Mutating a minibinder against a Priestia phosphoribosyltransferase domain

The starting design is a 69-residue minibinder that lays its second and third helices against a mostly helical patch of the target, a phosphoribosyltransferase domain-containing protein from Priestia.

Target sequence: MDCQKWNDASFFNRSLYTYNDFMQSIIERFKFQGDYEIIQAFKEQWYKCYKKECNPKAILVPIPLTDERLYERGFNQSLALAELISDNIEMPLVRCSGTKQSKKNRRSRLAERLEFKVVDSSMVTNQEFLLIDDIYTTGATVRQAASCLQEAGARSVRSLTLIRA

Starting design: MKKLEKLLERLKKATNKSDARKLFVEILKEILKKFLENEDDDDDDEIEEELIEFFEEVYDAYKRVLKRR

A model of the two together, with the target as the first chain:
């Protein structure tokens, strides 16, 4: 399956904060120290951003972690952010890179296969989705996930992220 | 900063984890609000550094309460 063969003109992202030293400190504590309480401080502004910028009928899709990363971190931060918004959450994507080829050339494998796959096309066809993630940098992750959903028949895919770097 | 300093003193004196959690979240909300309000002002690098240092003190106090019993 080829990623990014399709146009991505319908995709756009909104972010609540701009990256700075303070936000780096907060995110590190959230992601790597297990200080889940930090997410509660974001809740009010995060929900307001969602209400202002996003379609309330869109199904929320947290960007998945690989199984390896989920095991290491113990939780999915994008799922935690989605749960602050609503219960209308689906997990139609799995992240495929890194876990199947642990031995040989990790650099080459990572460069070629940071892709997602749809696990159930019936969840995706003619639906509107809002991807949820913590950090938007180049947009490669959300665009790859959006392309995957669009190829499976999604009507619309947008993203909401906490911080834009 | 006077409100935030009072909240920090209350956090330092908290005797149970539920109160400490509420105070920590309240303090962090106020810090985040100040960052959002100050993004329009170009002169506030010193204020941002002050808020970062204050947060580190808040976080240390919070973790100390959580480690008790």
């Amino acid at each position: 399956m080829d990623c990014q063969k399709w146009n991505d003109a319908s995709f756009f992202n909104r972010s609540l904060y701009t990256y700075n030293d303070f936000m780096q400190s907060i995110i590190e504590r959230f992601k790597f120290q297990g200080d889940y309480e930090i997410i509660q401080a974001f809740k009010e502004q995060w929900y307001k951003c969602y209400k202002k910028e996003c379609n309330p009928k869109a199904i929320l899709v947290p960007i998945p972690l690989t199984d390896e990363r989920l095991y290491e971190r113990g939780f999915n931060q994008s799922l935690a952010l989605a749960e602050l918004i609503s219960d209308n959450i689906e997990m139609p994507l799995v992240r495929c890179s890194g876990t199947k080829q642990s031995k040989k050339n990790r650099r080459s494998r990572l460069a070629e296969r940071l892709e997602f796959k749809v696990v159930d096309s019936s969840m995706v066809t003619n639906q509107e989705f809002l991807l949820i993630d913590d950090i938007y940098t180049t947009g490669a992750t959300v665009r790859q996930a959006a392309s995957c959903l669009q190829e499976a028949g999604a009507r619309s895919v947008r993203s909401l992220t906490l911080i834009r770097a | 900063m006077k409100k935030l300093e009072k909240l920090l003193e209350r956090l330092k004196k908290a005797t149970n984890k539920s109160d400490a959690r509420k105070l920590f979240v309240e303090i962090l909300k106020e810090i985040l609000k100040k960052f959002l309000e100050n993004e329009d002002d170009d002169d506030d690098d010193e204020i941002e550094e002050e808020l970062i240092e204050f947060f580190e003190e808040v976080y240390d106090a919070y973790k100390r309460v959580l480690k008790r019993r």

The binder's second helix supplies hydrophobic side chains that meet target Y17, F22, I38 and A41. Its third helix also covers F22 and makes polar contacts with target R29 and D35. Structures and outcomes are computed rather than measured, with each effect judged by comparing predicted interfaces. Every round mutates the best design so far and is compared with it.

Round 1 changes Y to Q at position 59 and is predicted to weaken binding. On the third helix, the tyrosine rests against target R29 and D35 and hydrogen bonds to D35. The glutamine variant cannot be placed reliably, so blaming the missing ring is only an inference.

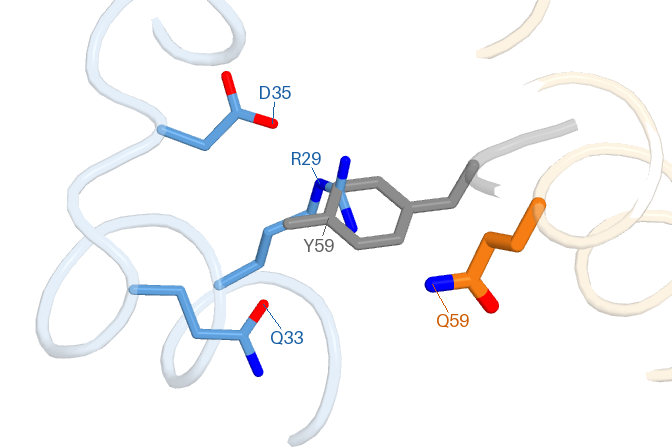
Y to Q at position 59 near target R29, Q33 and D35, with the old side chain gray, the new one orange and target residues blue. Dashes in these pictures mark polar contacts in a single prediction; only those that persist from model to model count as bonds in the text.

In round 2, L to M at position 51 is predicted to strengthen binding and is kept. This third-helix leucine has no consistent target contact, while the longer methionine just reaches target F22. Binder L28 also gains F22, and binder E48 hydrogen bonds to the backbone of target D21 despite their like charges, so the benefit may be spread around.

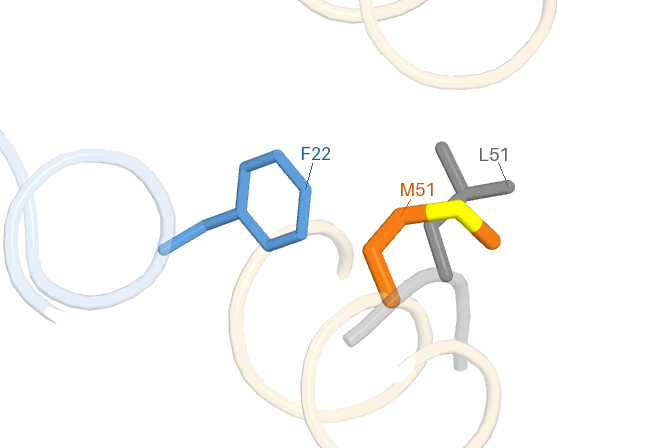
L to M at position 51, with target F22.

Round 3 tries R to M at position 21, which weakens predicted binding. The second-helix arginine forms a salt bridge with target E37. Methionine still touches E37 but cannot pair with its charge, the likely cost.

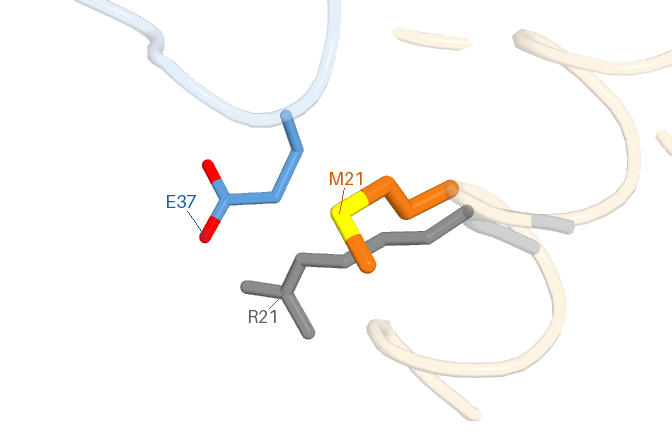
R to M at position 21, with target E37.

Y to F at position 59, in round 4, is predicted to weaken binding. The ring stays on target R29 and picks up Q33, but loses D35 and its hydrogen bond. Binder R21 also switches its salt bridge from target E37 to D35. Together with round 1, this suggests that both ring and hydroxyl matter.

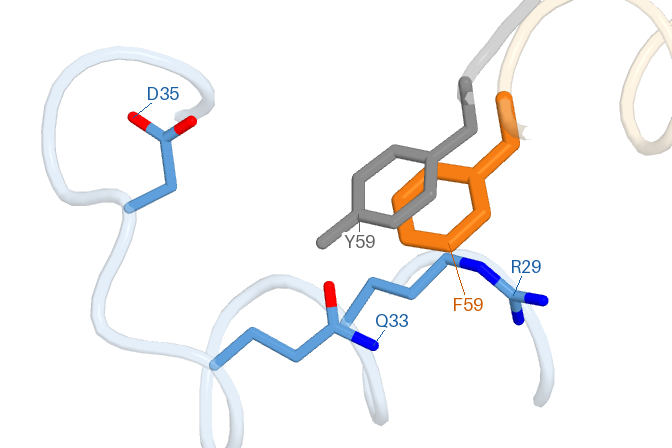
Y to F at position 59, with target R29, Q33 and D35.

Round 5 changes K to E at position 29, and predicted binding strengthens, so the mutation stays. Both side chains lie against target A41 from the second helix, and the contacts do not explain the gain.

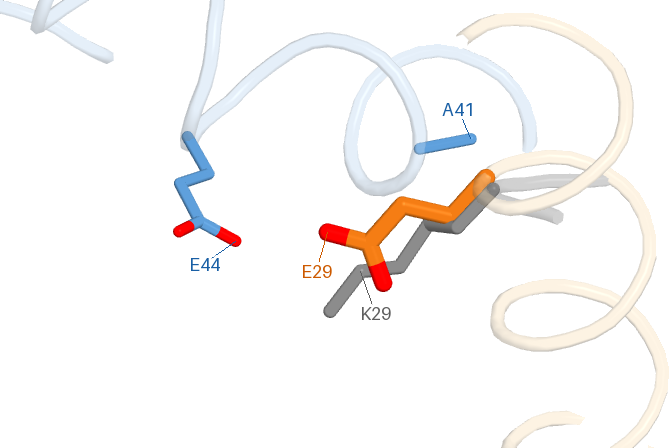
K to E at position 29, with target A41 and E44.

Round 6, E to Q at position 39, is predicted to strengthen binding and carries forward. The second-helix glutamate has no lasting partner on the target. Glutamine settles against target loop residues Y17 and T18 and hydrogen bonds to the T18 backbone, plausibly because an amide can donate a hydrogen bond where a carboxylate cannot.

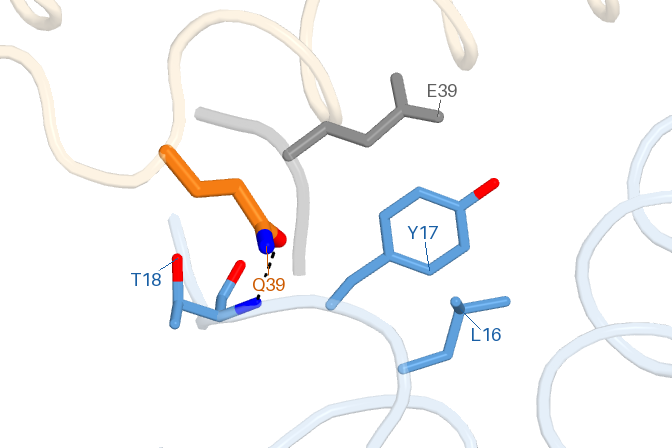
E to Q at position 39 near target L16, Y17 and T18, with the old binder overlaid on the new pose.

In round 7, I to L at position 31 leaves predicted binding about the same and is not kept. Either isomer meets target F22 from the second helix. Binder F35 gains target Y17, T18 and M23 while binder L28 loses F22, with no clear net benefit.

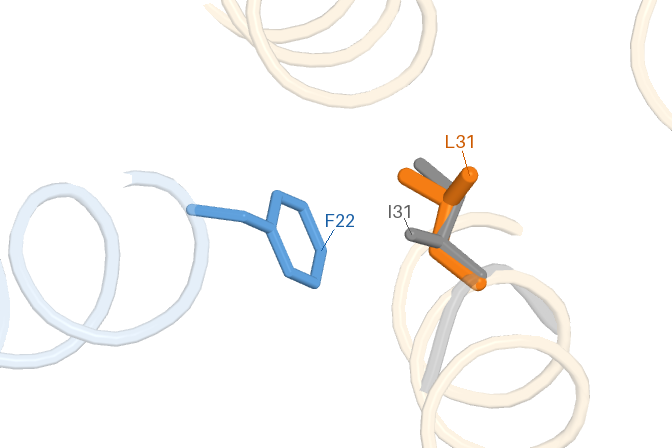
I to L at position 31, with target F22.

Round 8 pairs I to L at position 31 with F to Q at position 35. The pair is predicted to strengthen binding, and both stay. Binder L31 remains on target F22. A helical turn away, the old phenylalanine touches target N20 and F22, whereas glutamine fits against Y17, F22 and M23 and hydrogen bonds to N20 and the T18 backbone. Since L31 alone made little difference, glutamine's match to this polar loop probably drives the gain, though it may depend on L31.

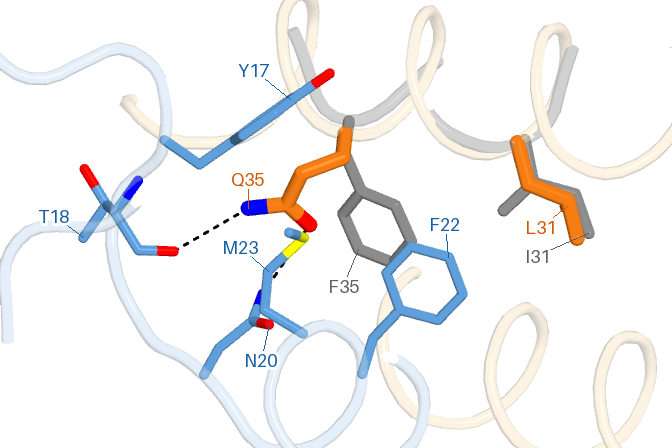
F to Q at position 35 and I to L at position 31, with target Y17, T18, N20, F22 and M23.

Round 9 combines L to E at position 36 with M to L at position 51, and predicted binding weakens sharply. On the second helix, L36 lies against target L16, Y17 and Q45; glutamate keeps only Y17 and adds M1. Position 51 still meets target F22, but binder L32 and Q35 lose target Y17, and Q35 loses its hydrogen bond to N20. A charge in this greasy spot may unsettle the loop contacts, but the round also undoes an earlier gain, so neither mutation can take all the blame.

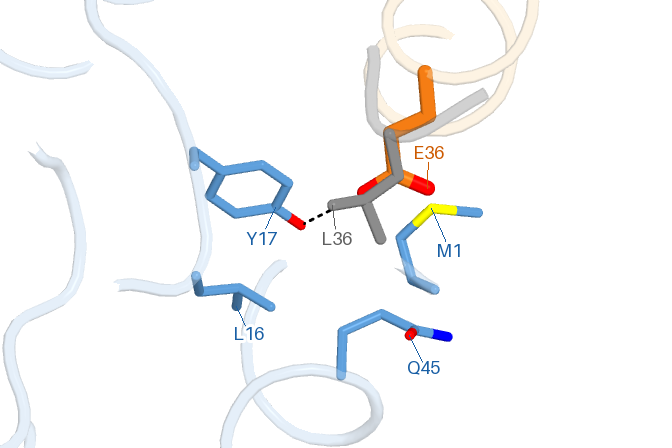
L to E at position 36, with target M1, L16, Y17 and Q45.

D to E at position 19, in round 10, has little effect on predicted binding and is dropped. Neither acid consistently reaches the target from this part of the second helix.

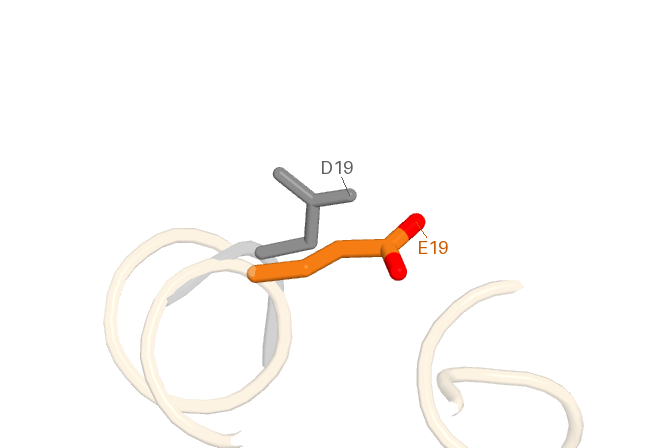
D to E at position 19, with no target residue close enough to draw.

Round 11 changes L to M at position 32, and predicted binding holds level, so leucine stays. From the second helix, both meet target Y17, M23, A41 and F42. Methionine adds target F22, perhaps offset by binder V25 losing target A41 and binder L28 losing target I26.

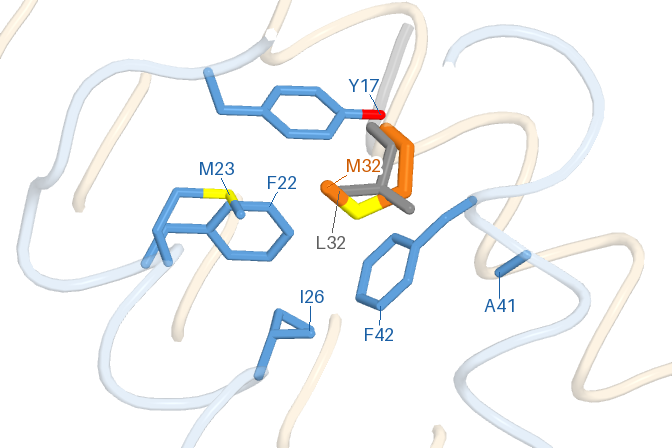
L to M at position 32, with target Y17, F22, M23, I26, A41 and F42.

In round 12, L to Y at position 28 is predicted to weaken binding greatly. This second-helix site keeps its partners, target I26, I38 and A41, but binder Y59 no longer nestles against target D35, and binder K63 loses its salt bridge to it. The bulky ring may push the third helix out of place.

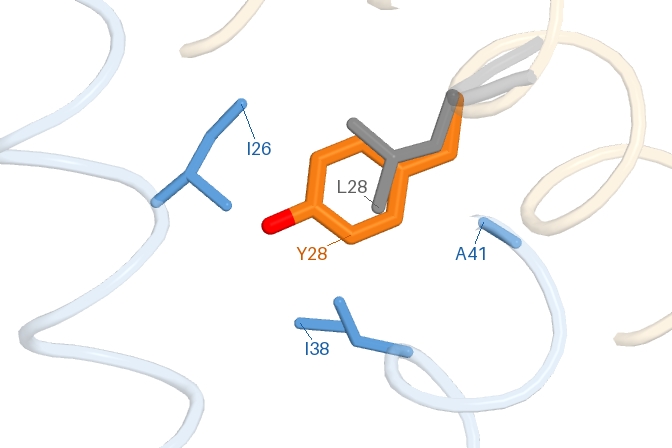
L to Y at position 28, with target I26, I38 and A41.

Round 13 makes three third-helix mutations: E to I at position 48, I to K at position 52 and Y to M at position 62. Together they are predicted to strengthen binding, and all are kept. Binder I48 stays on target N20, giving up both a backbone hydrogen bond and a like-charge pairing with target D21. Binder K52 keeps target D21 and F22 and adds S25, which now also hydrogen bonds to binder E56. Binder M62 touches target E37 without tyrosine's hydrogen bond. Better charge matching around D21 is plausible, although binder E49 now approaches it and binder E29 nears target E44. No single mutation can be credited.

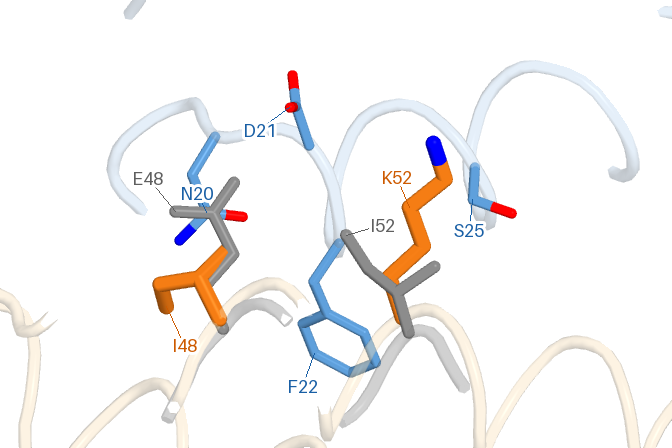
E to I at position 48 and I to K at position 52, with target N20, D21, F22 and S25.

Round 14 tries Q to M at position 39, which is predicted to weaken binding. By now the glutamine hydrogen bonds to the backbone of target L16 and T18. Methionine only grazes them, supporting the idea that the amide matters here.

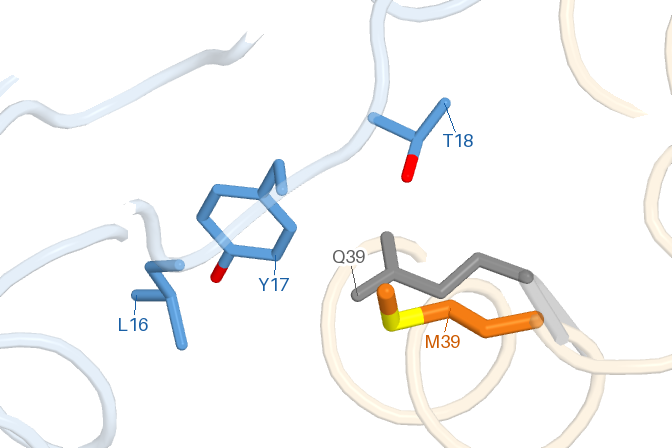
Q to M at position 39, with target L16, Y17 and T18.

With Q to Y at position 35 in round 15, predicted binding weakens. Tyrosine keeps glutamine's partners and adds a hydrogen bond to target T18, so its own contacts do not explain the loss. Binder V25 loses target A41 and binder L28 loses target I26, which might reflect crowding, though the same losses were tolerated in round 11.

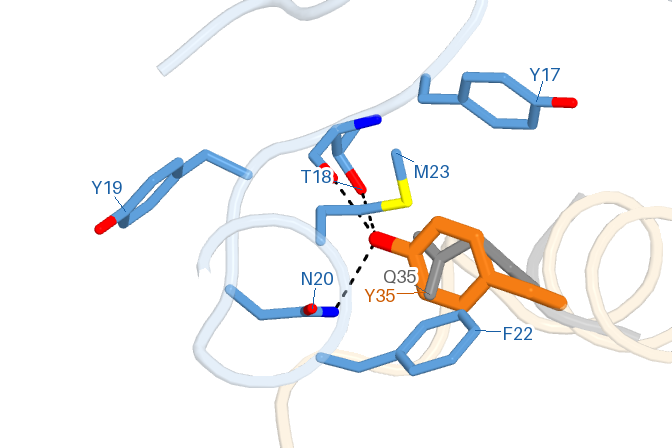
Q to Y at position 35, with target Y17, T18, Y19, N20, F22 and M23.

Round 16, R to G at position 21, is predicted to weaken binding severely. The salt bridge to target E37 disappears, and glycine scarcely reaches that residue. Like methionine it lacks the charge, but it also gives up the side chain's packing and may loosen the helix.

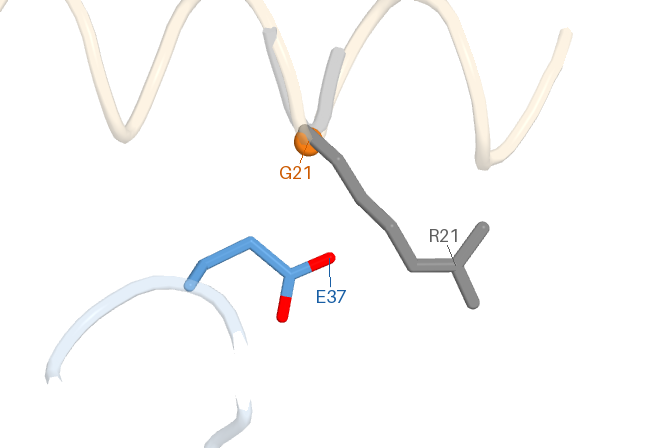
R to G at position 21, with target E37.

Round 17 changes E to A at position 9, leaving predicted binding essentially unchanged, and is not kept. Neither residue holds a target contact from the first helix.

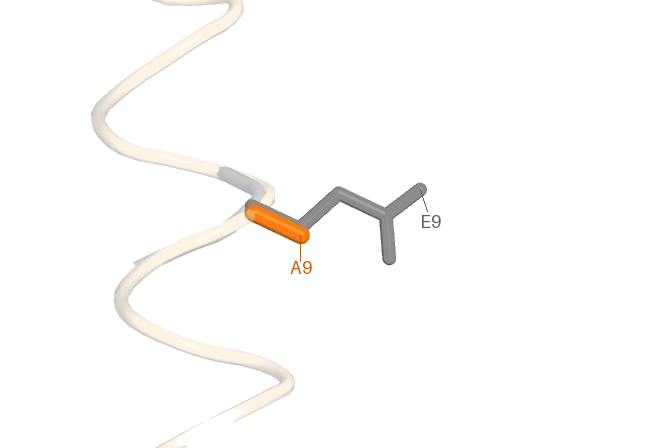
E to A at position 9, with no target residue close enough to draw.

The best design overall comes from round 13 and is predicted to bind far more strongly than the start, with a confidently modelled interface. Its new residues are E29, L31, Q35, Q39, I48, M51, K52 and M62.

Final design: MKKLEKLLERLKKATNKSDARKLFVEILEELLKKQLENQDDDDDDEIIEEMKEFFEEVYDAMKRVLKRR

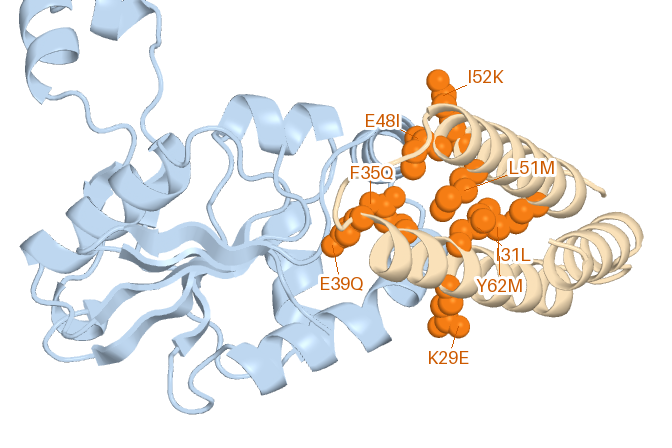
The final complex, with the target pale blue, the binder pale orange and side chains that differ from the start as orange spheres.

For this target, the predictions favor a hydrophobic center with specific polar contacts on either side. Binder F24, V25, L28, L31, L32, L36, M51 and F55 cover the patch around target Y17, F22, I26, I38 and A41. On one side, glutamines at binder positions 35 and 39 hydrogen bond to the target loop from L16 to N20. On the other, target E37 and D35 take positive partners, binder R21 and K63, along with the ring and hydroxyl of binder Y59, while binder E56 pairs with target R29. Binder I48, K52 and M62 are favored as a set, and E29 for no evident reason. The predictions argue against tyrosine at binder position 28 or 35, against removing the charge at 21, the amide at 39 or the hydroxyl at 59, and, less certainly, against an acid at 36.